Side-chain substitutions in a minibinder against ATP phosphoribosyltransferase

The target is ATP phosphoribosyltransferase from Pseudomonadota, the first enzyme of histidine biosynthesis. Its site combines hydrophobic strand and helix surfaces with loops that offer backbone hydrogen bonds.

Target sequence, possibly a single domain: MRASDVPTYVEHGAADFGVAGKDVLLEHGANHVYELLDLKIAQCKLMTAGVKDAPLPNRRLRIATKYVNVARAYFASQGQQVDVIKLYGSMELAPLVSLGDLIVDVVDTGNTLRANGLEARDHICDVSSRLIVNQVSYKRKFALLEPILDSFKNSIANA

Starting 63-residue binder: SYKIIYKNIVKIFGIKPEDHPEAKKILEEMKKIKDITNEEANEFAGKRLHFYLRLKGYNEFIN

Modelled complex:
């Protein structure tokens, strides 16, 4: 099961539990799912990025990303209308080939951005692995779930 | 880098590879990946979670 499909499987009850990155959850919109724990693994950031030192045009920006919903929500919160160009991968190449003015992607060390002549710009949010559960399953199985969650919380805290 | 990610996964879900053949199999799969991505780390964490639930008798959680 691909990581990007986990929220759909959990939302529809095909799996009671799953692990998904916050980036995937934000993009999916994860209805009927509870986010129970931040597991503190696979940490990175959702950021905008552009060509190093390149000024932005004085027109509606084009945003190339697989994170269409995240990008729309972010720029709307900044009072900006943008055109979003959906990509399925290789987002760091979009500015180099003039597809977009900025990308929205996850950034860990920034090494991949720098290797492609890009720089991170805006911080959108922090991302890490999240434990999620189907809402119906949570309500039905709470007595079984509670000690499991307490064990995981203790393990995370003692990390 | 797989070592750091796997160590954290084992710490959270609490099953050592030497104690269980399936936990060992998951570790062996992670070892084959140089420079594991966050997406791959999440997939492995999900496998460990589901194995933990099966081992503890919570098969109903998987439907």
């Amino acid at each position: 099961m691909r990581a990007s499909d986990v929220p759909t499987y959990v939302e529809h009850g095909a799996a009671d539990f799953g692990v998904a990155g916050k980036d995937v959850l934000l993009e999916h919109g994860a209805n009927h799912v509870y986010e129970l724990l931040d597991l503190k693994i696979a940490q990175c950031k959702l950021m905008t990025a552009g060509v190093k030192d390149a000024p932005l045009p004085n027109r509606r920006l084009r945003i190339a990303t697989k994170y269409v919903n995240v990008a729309r929500a972010y720029f709307a919160s900044q009072g900006q209308q943008v055109d979003v160009i959906k990509l399925y991968g290789s987002m760091e190449l979009a500015p180099l080939v003039s597809l977009g003015d900025l990308i929205v992607d996850v950034v860990d060390t920034g090494n991949t951005l720098r290797a492609n002549g890009l720089e991170a710009r805006d911080h959108i949010c922090d991302v890490s692995s999240r434990l999620i559960v189907n809402q119906v399953s949570y309500k039905r199985k709470f007595a079984l779930l509670e000690p499991i969650l307490d064990s995981f919380k203790n393990s995370i805290a003692n990390a | 880098s797989y070592k750091i990610i796997y160590k954290n996964i084992v710490k959270i879900f609490g099953i050592k590879p030497e104690d269980h053949p399936e936990a060992k199999k998951i570790l062996e799969e992670m070892k084959k990946i140089k420079d594991i991505t966050n997406e791959e780390a999440n997939e492995f964490a999900g496998k460990r979670l589901h194995f933990y639930l099966r081992l503890k008798g919570y098969n109903e959680f998987i439907n």

All structures and outcomes here are computed, and none is measured. Initially, binder Ile12 in helix 1 lies against target Leu39, Ile41, Phe152 and Ile156. Helix 3 covers target Phe17 and Val19, and the C-terminal loop reaches target Asp16 and Lys141. Below, residues belong to the binder unless labelled as the target's.

Round 1 modifies the binder through N63M, and predicted affinity rises. Asn63 hydrogen-bonds to the backbone of target Ala14, whereas methionine has no lasting contact. The benefit may come from neighbouring Ile62, which now meets target Ala15 and pairs backbones with target Asp16. This variant becomes the incumbent, the best design so far and the basis for further substitutions.

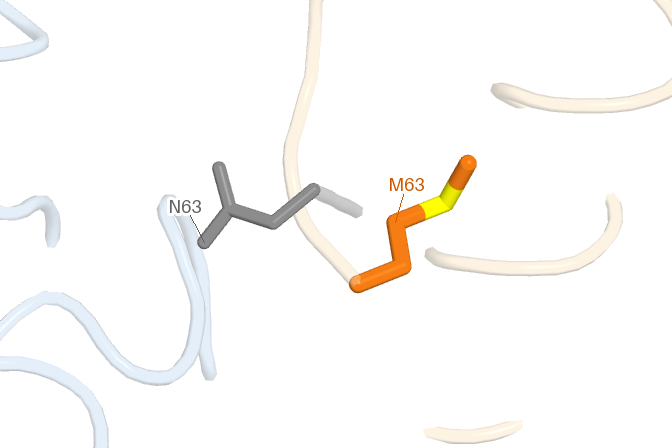
N63M, with the old binder overlaid on the new pose, the old side chain gray and the new orange; target residues, elsewhere blue, are too distant to draw. Each close-up shows one of several predicted models, with close polar atoms joined by dashes; the text counts only contacts that most of the models share.

In round 2, I12L+I62H is predicted to reduce affinity. Leu12 loses target Ile41 and Phe152, while His62 keeps the backbone pairing but gives up packing against target Ala15 and Asp16. Either loss could be responsible.

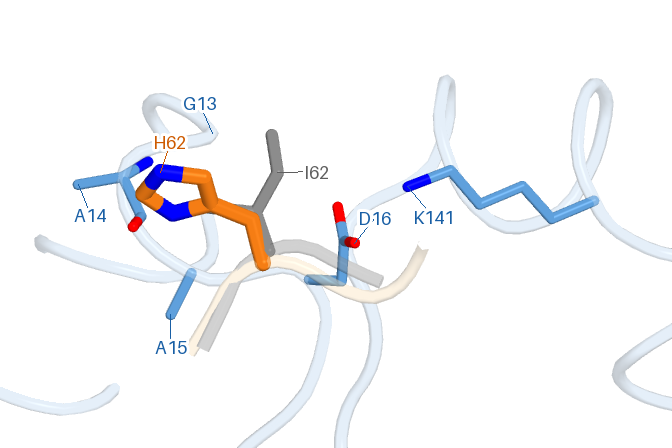
I62H with target Ala14, Ala15, Asp16 and Lys141.

Calculations for round 3 indicate that G46L strongly disfavors complex formation. Gly46 only grazes target Val19, and the leucine variant cannot be placed reliably. A branched side chain may not fit where helix 3 passes the strand.

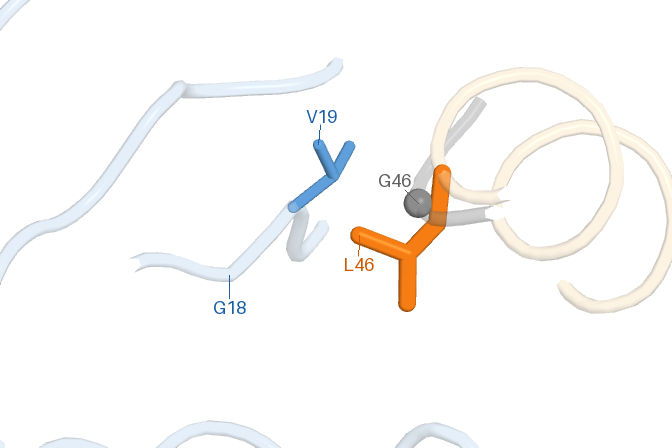
G46L with target Gly18 and Val19.

Round 4 tests E39T, which underperforms the incumbent in predicted binding. The shorter threonine scarcely reaches target Ala3, against which glutamate rests, and Asn38 loses its hydrogen bond to the backbone of target Ala42. A new contact between Met63 and target Met1 apparently does not compensate.

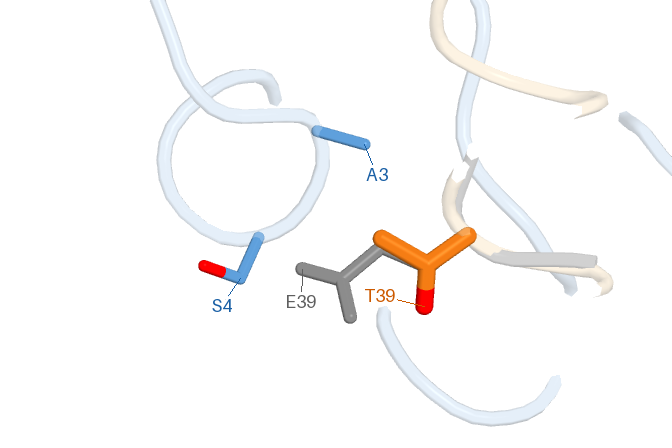
E39T with target Ala3 and Ser4.

Round 5 introduces Y58F+F61L, and predicted affinity falls. Phe58 keeps target Ile148 and adds target Leu144. Phe61, however, spans target Asp16, Phe17, Lys141, Leu144, Leu145 and Ile148, while leucine merely brushes the aspartate and lysine. Ile62 also loses its backbone pairing, suggesting that the ring at 61 helps seat the loop.

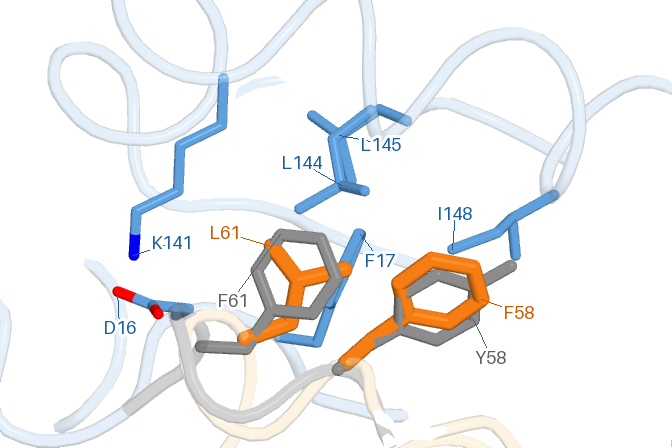
Y58F+F61L with target Asp16, Phe17, Lys141, Leu144 and Ile148.

In round 6, I12F is predicted to reduce affinity sharply. No dependable pose emerges, so contacts cannot be compared. The space that isoleucine fills among target Leu39, Ile41, Phe152 and Ile156 may be too tight for a ring.

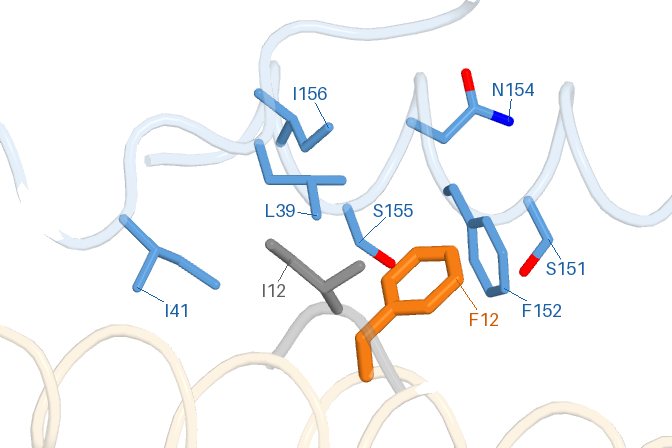
I12F overlaid on the earlier pose, with target Leu39, Ile41, Phe152 and Ile156.

Calculations for round 7 indicate that K11I strongly disfavors binding, leaving the binder's placement uncertain. Lys11 contacts only target Ala159 in the incumbent, which does not explain so large an effect.

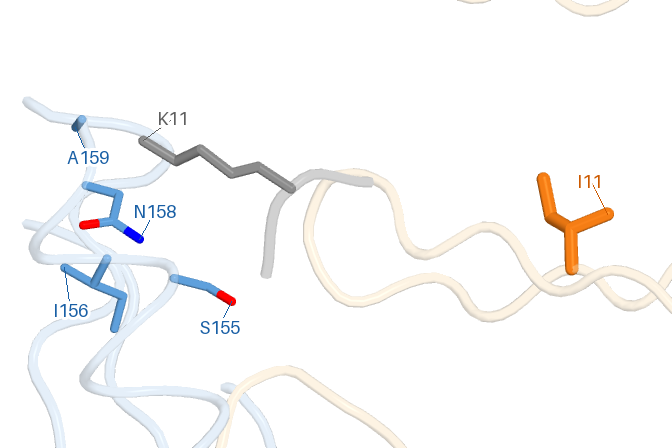
K11I overlaid on the earlier pose, with target Ser155, Ile156, Asn158 and Ala159.

Round 8 tests I12L alone, which trails the incumbent in predicted binding. Leucine gains a hydrogen bond from its backbone to target Ser155 but loses target Ile41. Because the two side chains are isomers, the position of the branch probably matters here.

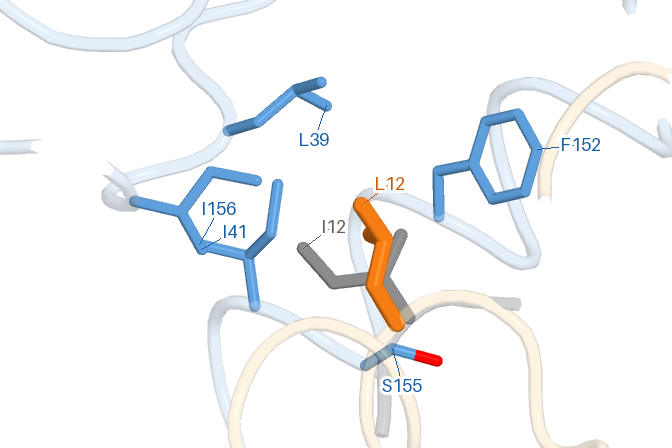
I12L with target Leu39, Ile41, Phe152, Ser155 and Ile156.

Round 9 modifies the binder through A45I, and predicted affinity rises. Alanine reaches only target Val19; isoleucine extends to target Ile41, which Ile5 now also contacts. The larger aliphatic group plausibly buries more of this hydrophobic patch. A45I joins N63M in the incumbent.

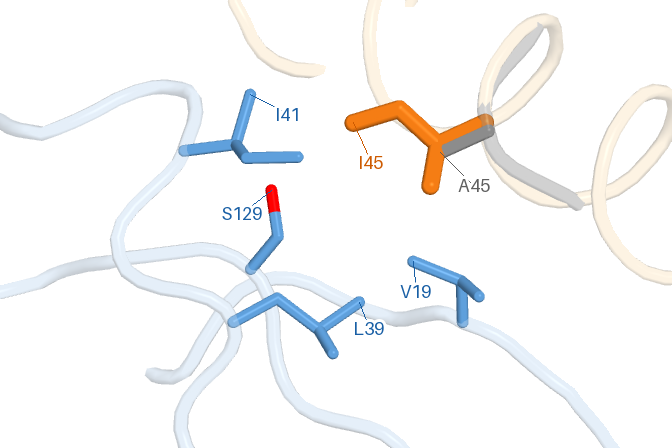
A45I with target Val19, Leu39, Ile41 and Ser129.

In round 10, K11N+L49T is predicted to weaken binding greatly. Asn11 gives up lysine's current contact with target Ile156, Thr49 trades target Phe17 for Val19, and Ile12 loses target Leu39 and Phe152. A small polar residue at 49 probably suits this aromatic surface poorly, although the two substitutions are not separated.

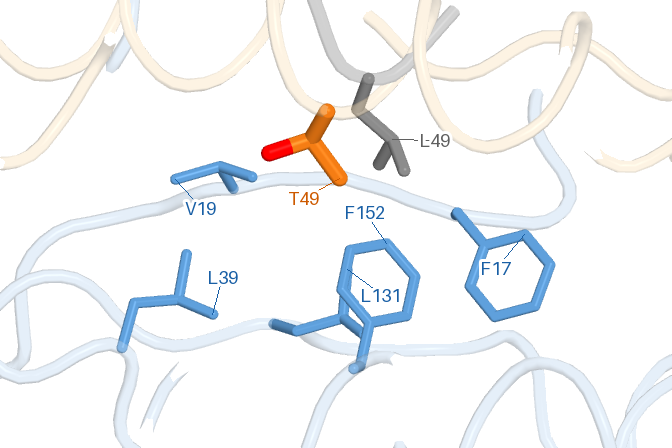
L49T with target Phe17, Val19, Leu131 and Phe152.

Calculations for round 11 indicate that F61L alone disfavors complex formation. Leucine leaves the groove between target Phe17 and the helix bearing target Leu144, settling against target Ala14 and Ala15. This supports the anchoring role inferred for Phe61 in round 5.

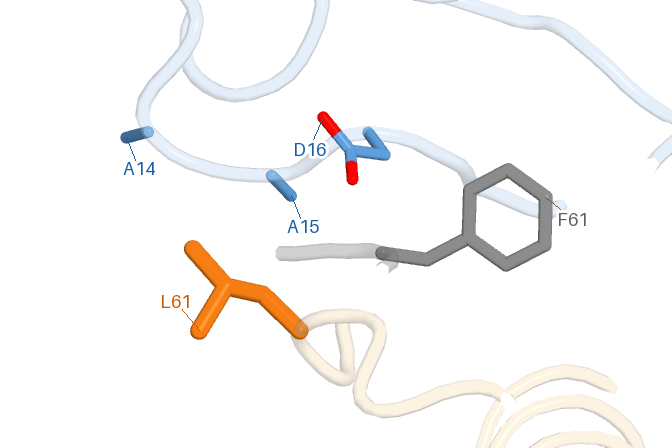
F61L, with the old binder overlaid on the new pose, beside target Ala14, Ala15 and Asp16.

Round 12 tests R48Y+Y58I, which outperforms the incumbent in predicted binding. Neither residue at 48 engages the target consistently, and Ile58 meets target Ile148 as tyrosine does. Elsewhere, Ile9 replaces Ile5 against target Ile41, Ile12 exchanges target Leu39 for Ser155, and Glu39 loses target Ala3. These shifts do not clearly explain the gain or assign it to either substitution. Both are carried forward.

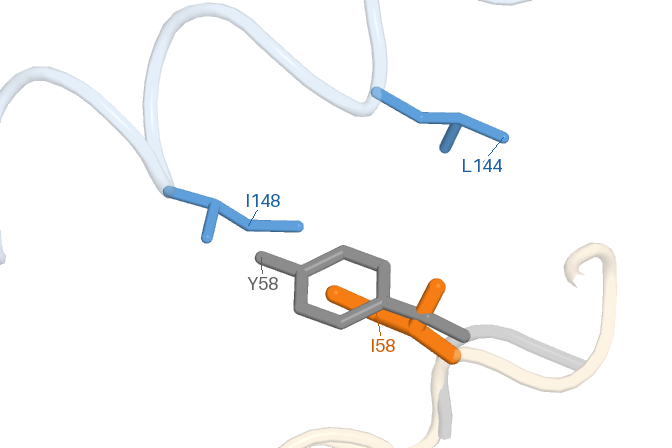
Y58I with target Leu144 and Ile148.

Round 13 introduces L49P, and predicted affinity falls steeply. Leu49 lies against target Phe17 and Phe152, whereas the proline variant has no credible bound arrangement. Proline lacks the amide hydrogen used in helical bonding, so it likely distorts helix 3 as well as removing packing.

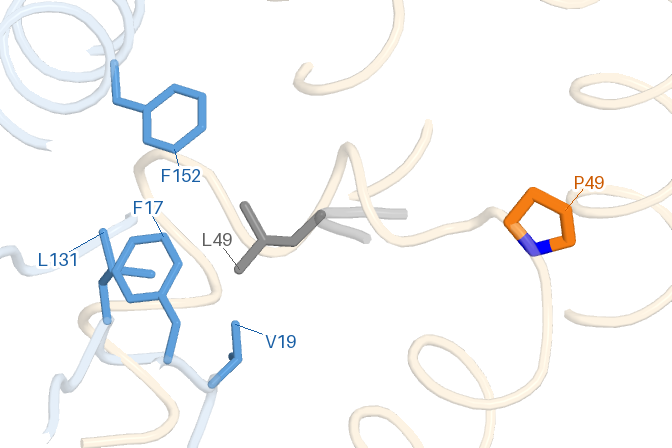
L49P overlaid on the earlier pose, with target Phe17, Val19, Leu131 and Phe152.

In round 14, E43D+F61W is predicted to reduce affinity. Asp43 retains the hydrogen bond to the backbone of target Ala3 but loses packing against target Arg2 and Ala3. Trp61 leaves target Lys141, Leu144 and Leu145 and only skims target Ala14 and Asp16. The indole may be too large for the groove, though either substitution could contribute.

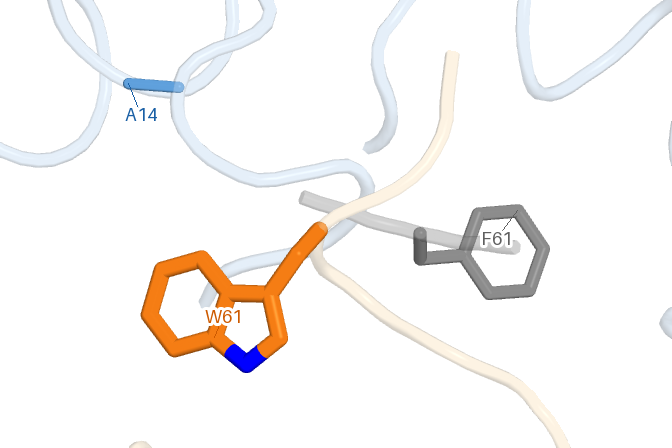
F61W, with the old binder overlaid on the new pose, beside target Ala14.

Calculations for round 15 indicate that I45Y+L49V strongly disfavors complex formation. Tyr45 keeps target Val19 and Ile41, while Val49 exchanges target Phe152 for Leu131. Ile12 also loses target Phe152, and Ile9 loses target Ile41. Redistributing bulk along helix 3 may therefore unseat helix 1.

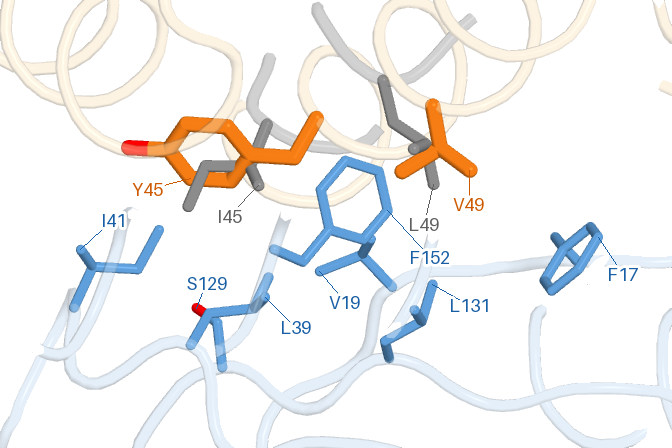
I45Y+L49V with target Phe17, Val19, Ile41, Leu131 and Phe152.

Round 16 tests G46K+N59E, which falls short of the incumbent in predicted binding. Lys46 rests on target Val19, and position 59 still has no stable partner. Ile9 loses target Ile41 and Glu43 loses target Arg2, although some earlier contacts return. Flexible lysine may be easier to accommodate at 46 than leucine, but its effect is not isolated.

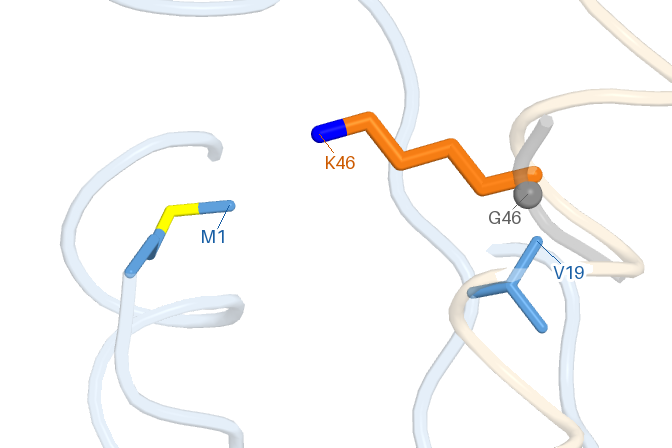
G46K with target Met1 and Val19.

Round 17 modifies the binder through I12N, and predicted affinity falls. Asparagine hydrogen-bonds to the backbone of target Leu39 and keeps target Ile156, but gives up target Ile41, Phe152 and Ser155. The polar bond seemingly cannot replace the lost hydrophobic burial.

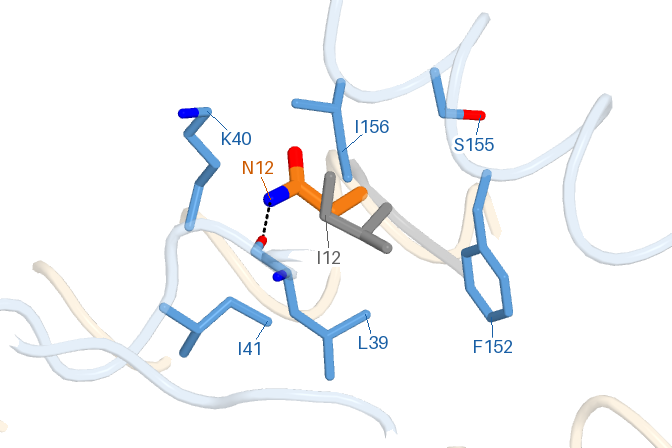
I12N with target Leu39, Ile41, Phe152, Ser155 and Ile156.

The best design overall is the round 12 incumbent, N63M+A45I+R48Y+Y58I, which is predicted to bind far better than the start and has a confidently modelled interface.

Final sequence: SYKIIYKNIVKIFGIKPEDHPEAKKILEEMKKIKDITNEEANEFIGKYLHFYLRLKGINEFIM

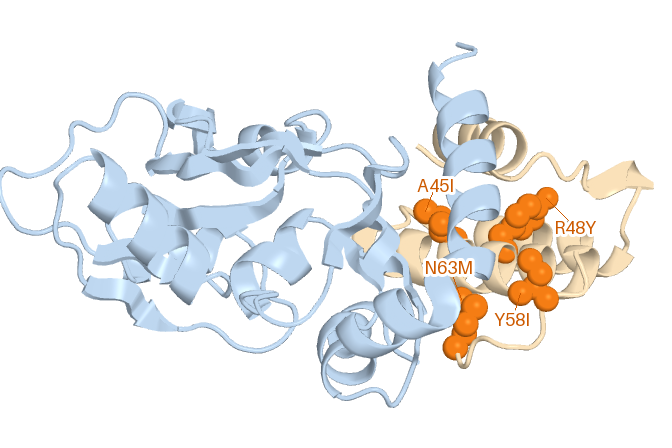
The final complex, with the target pale blue, the binder pale orange and side chains that differ from the start as orange spheres.

The predictions favor closely fitted hydrophobic side chains at the centre of this site: Ile12 against target Ile41, Phe152 and Ile156; Ile45 across target Val19 and Ile41; and Leu49 on target Phe17 and Phe152. In the loop, they favor Phe61 against target Lys141, Leu144 and Leu145, with Ile62 pairing its backbone with target Asp16. Polar residues line the rim, where Asn38 and Asn42 hydrogen-bond to target Ala42 and Ser129, and glutamates at 39 and 43 reach the target's N-terminus. Met63 and the Tyr48 and Ile58 pair are also favored, for less evident reasons.

The predictions argue against leucine, phenylalanine or asparagine at 12, isoleucine at 11, threonine at 39, leucine at 46 or 61, and proline at 49. Threonine or valine at 49, tyrosine at 45 and tryptophan at 61 also look unfavorable, although that evidence comes only from paired substitutions.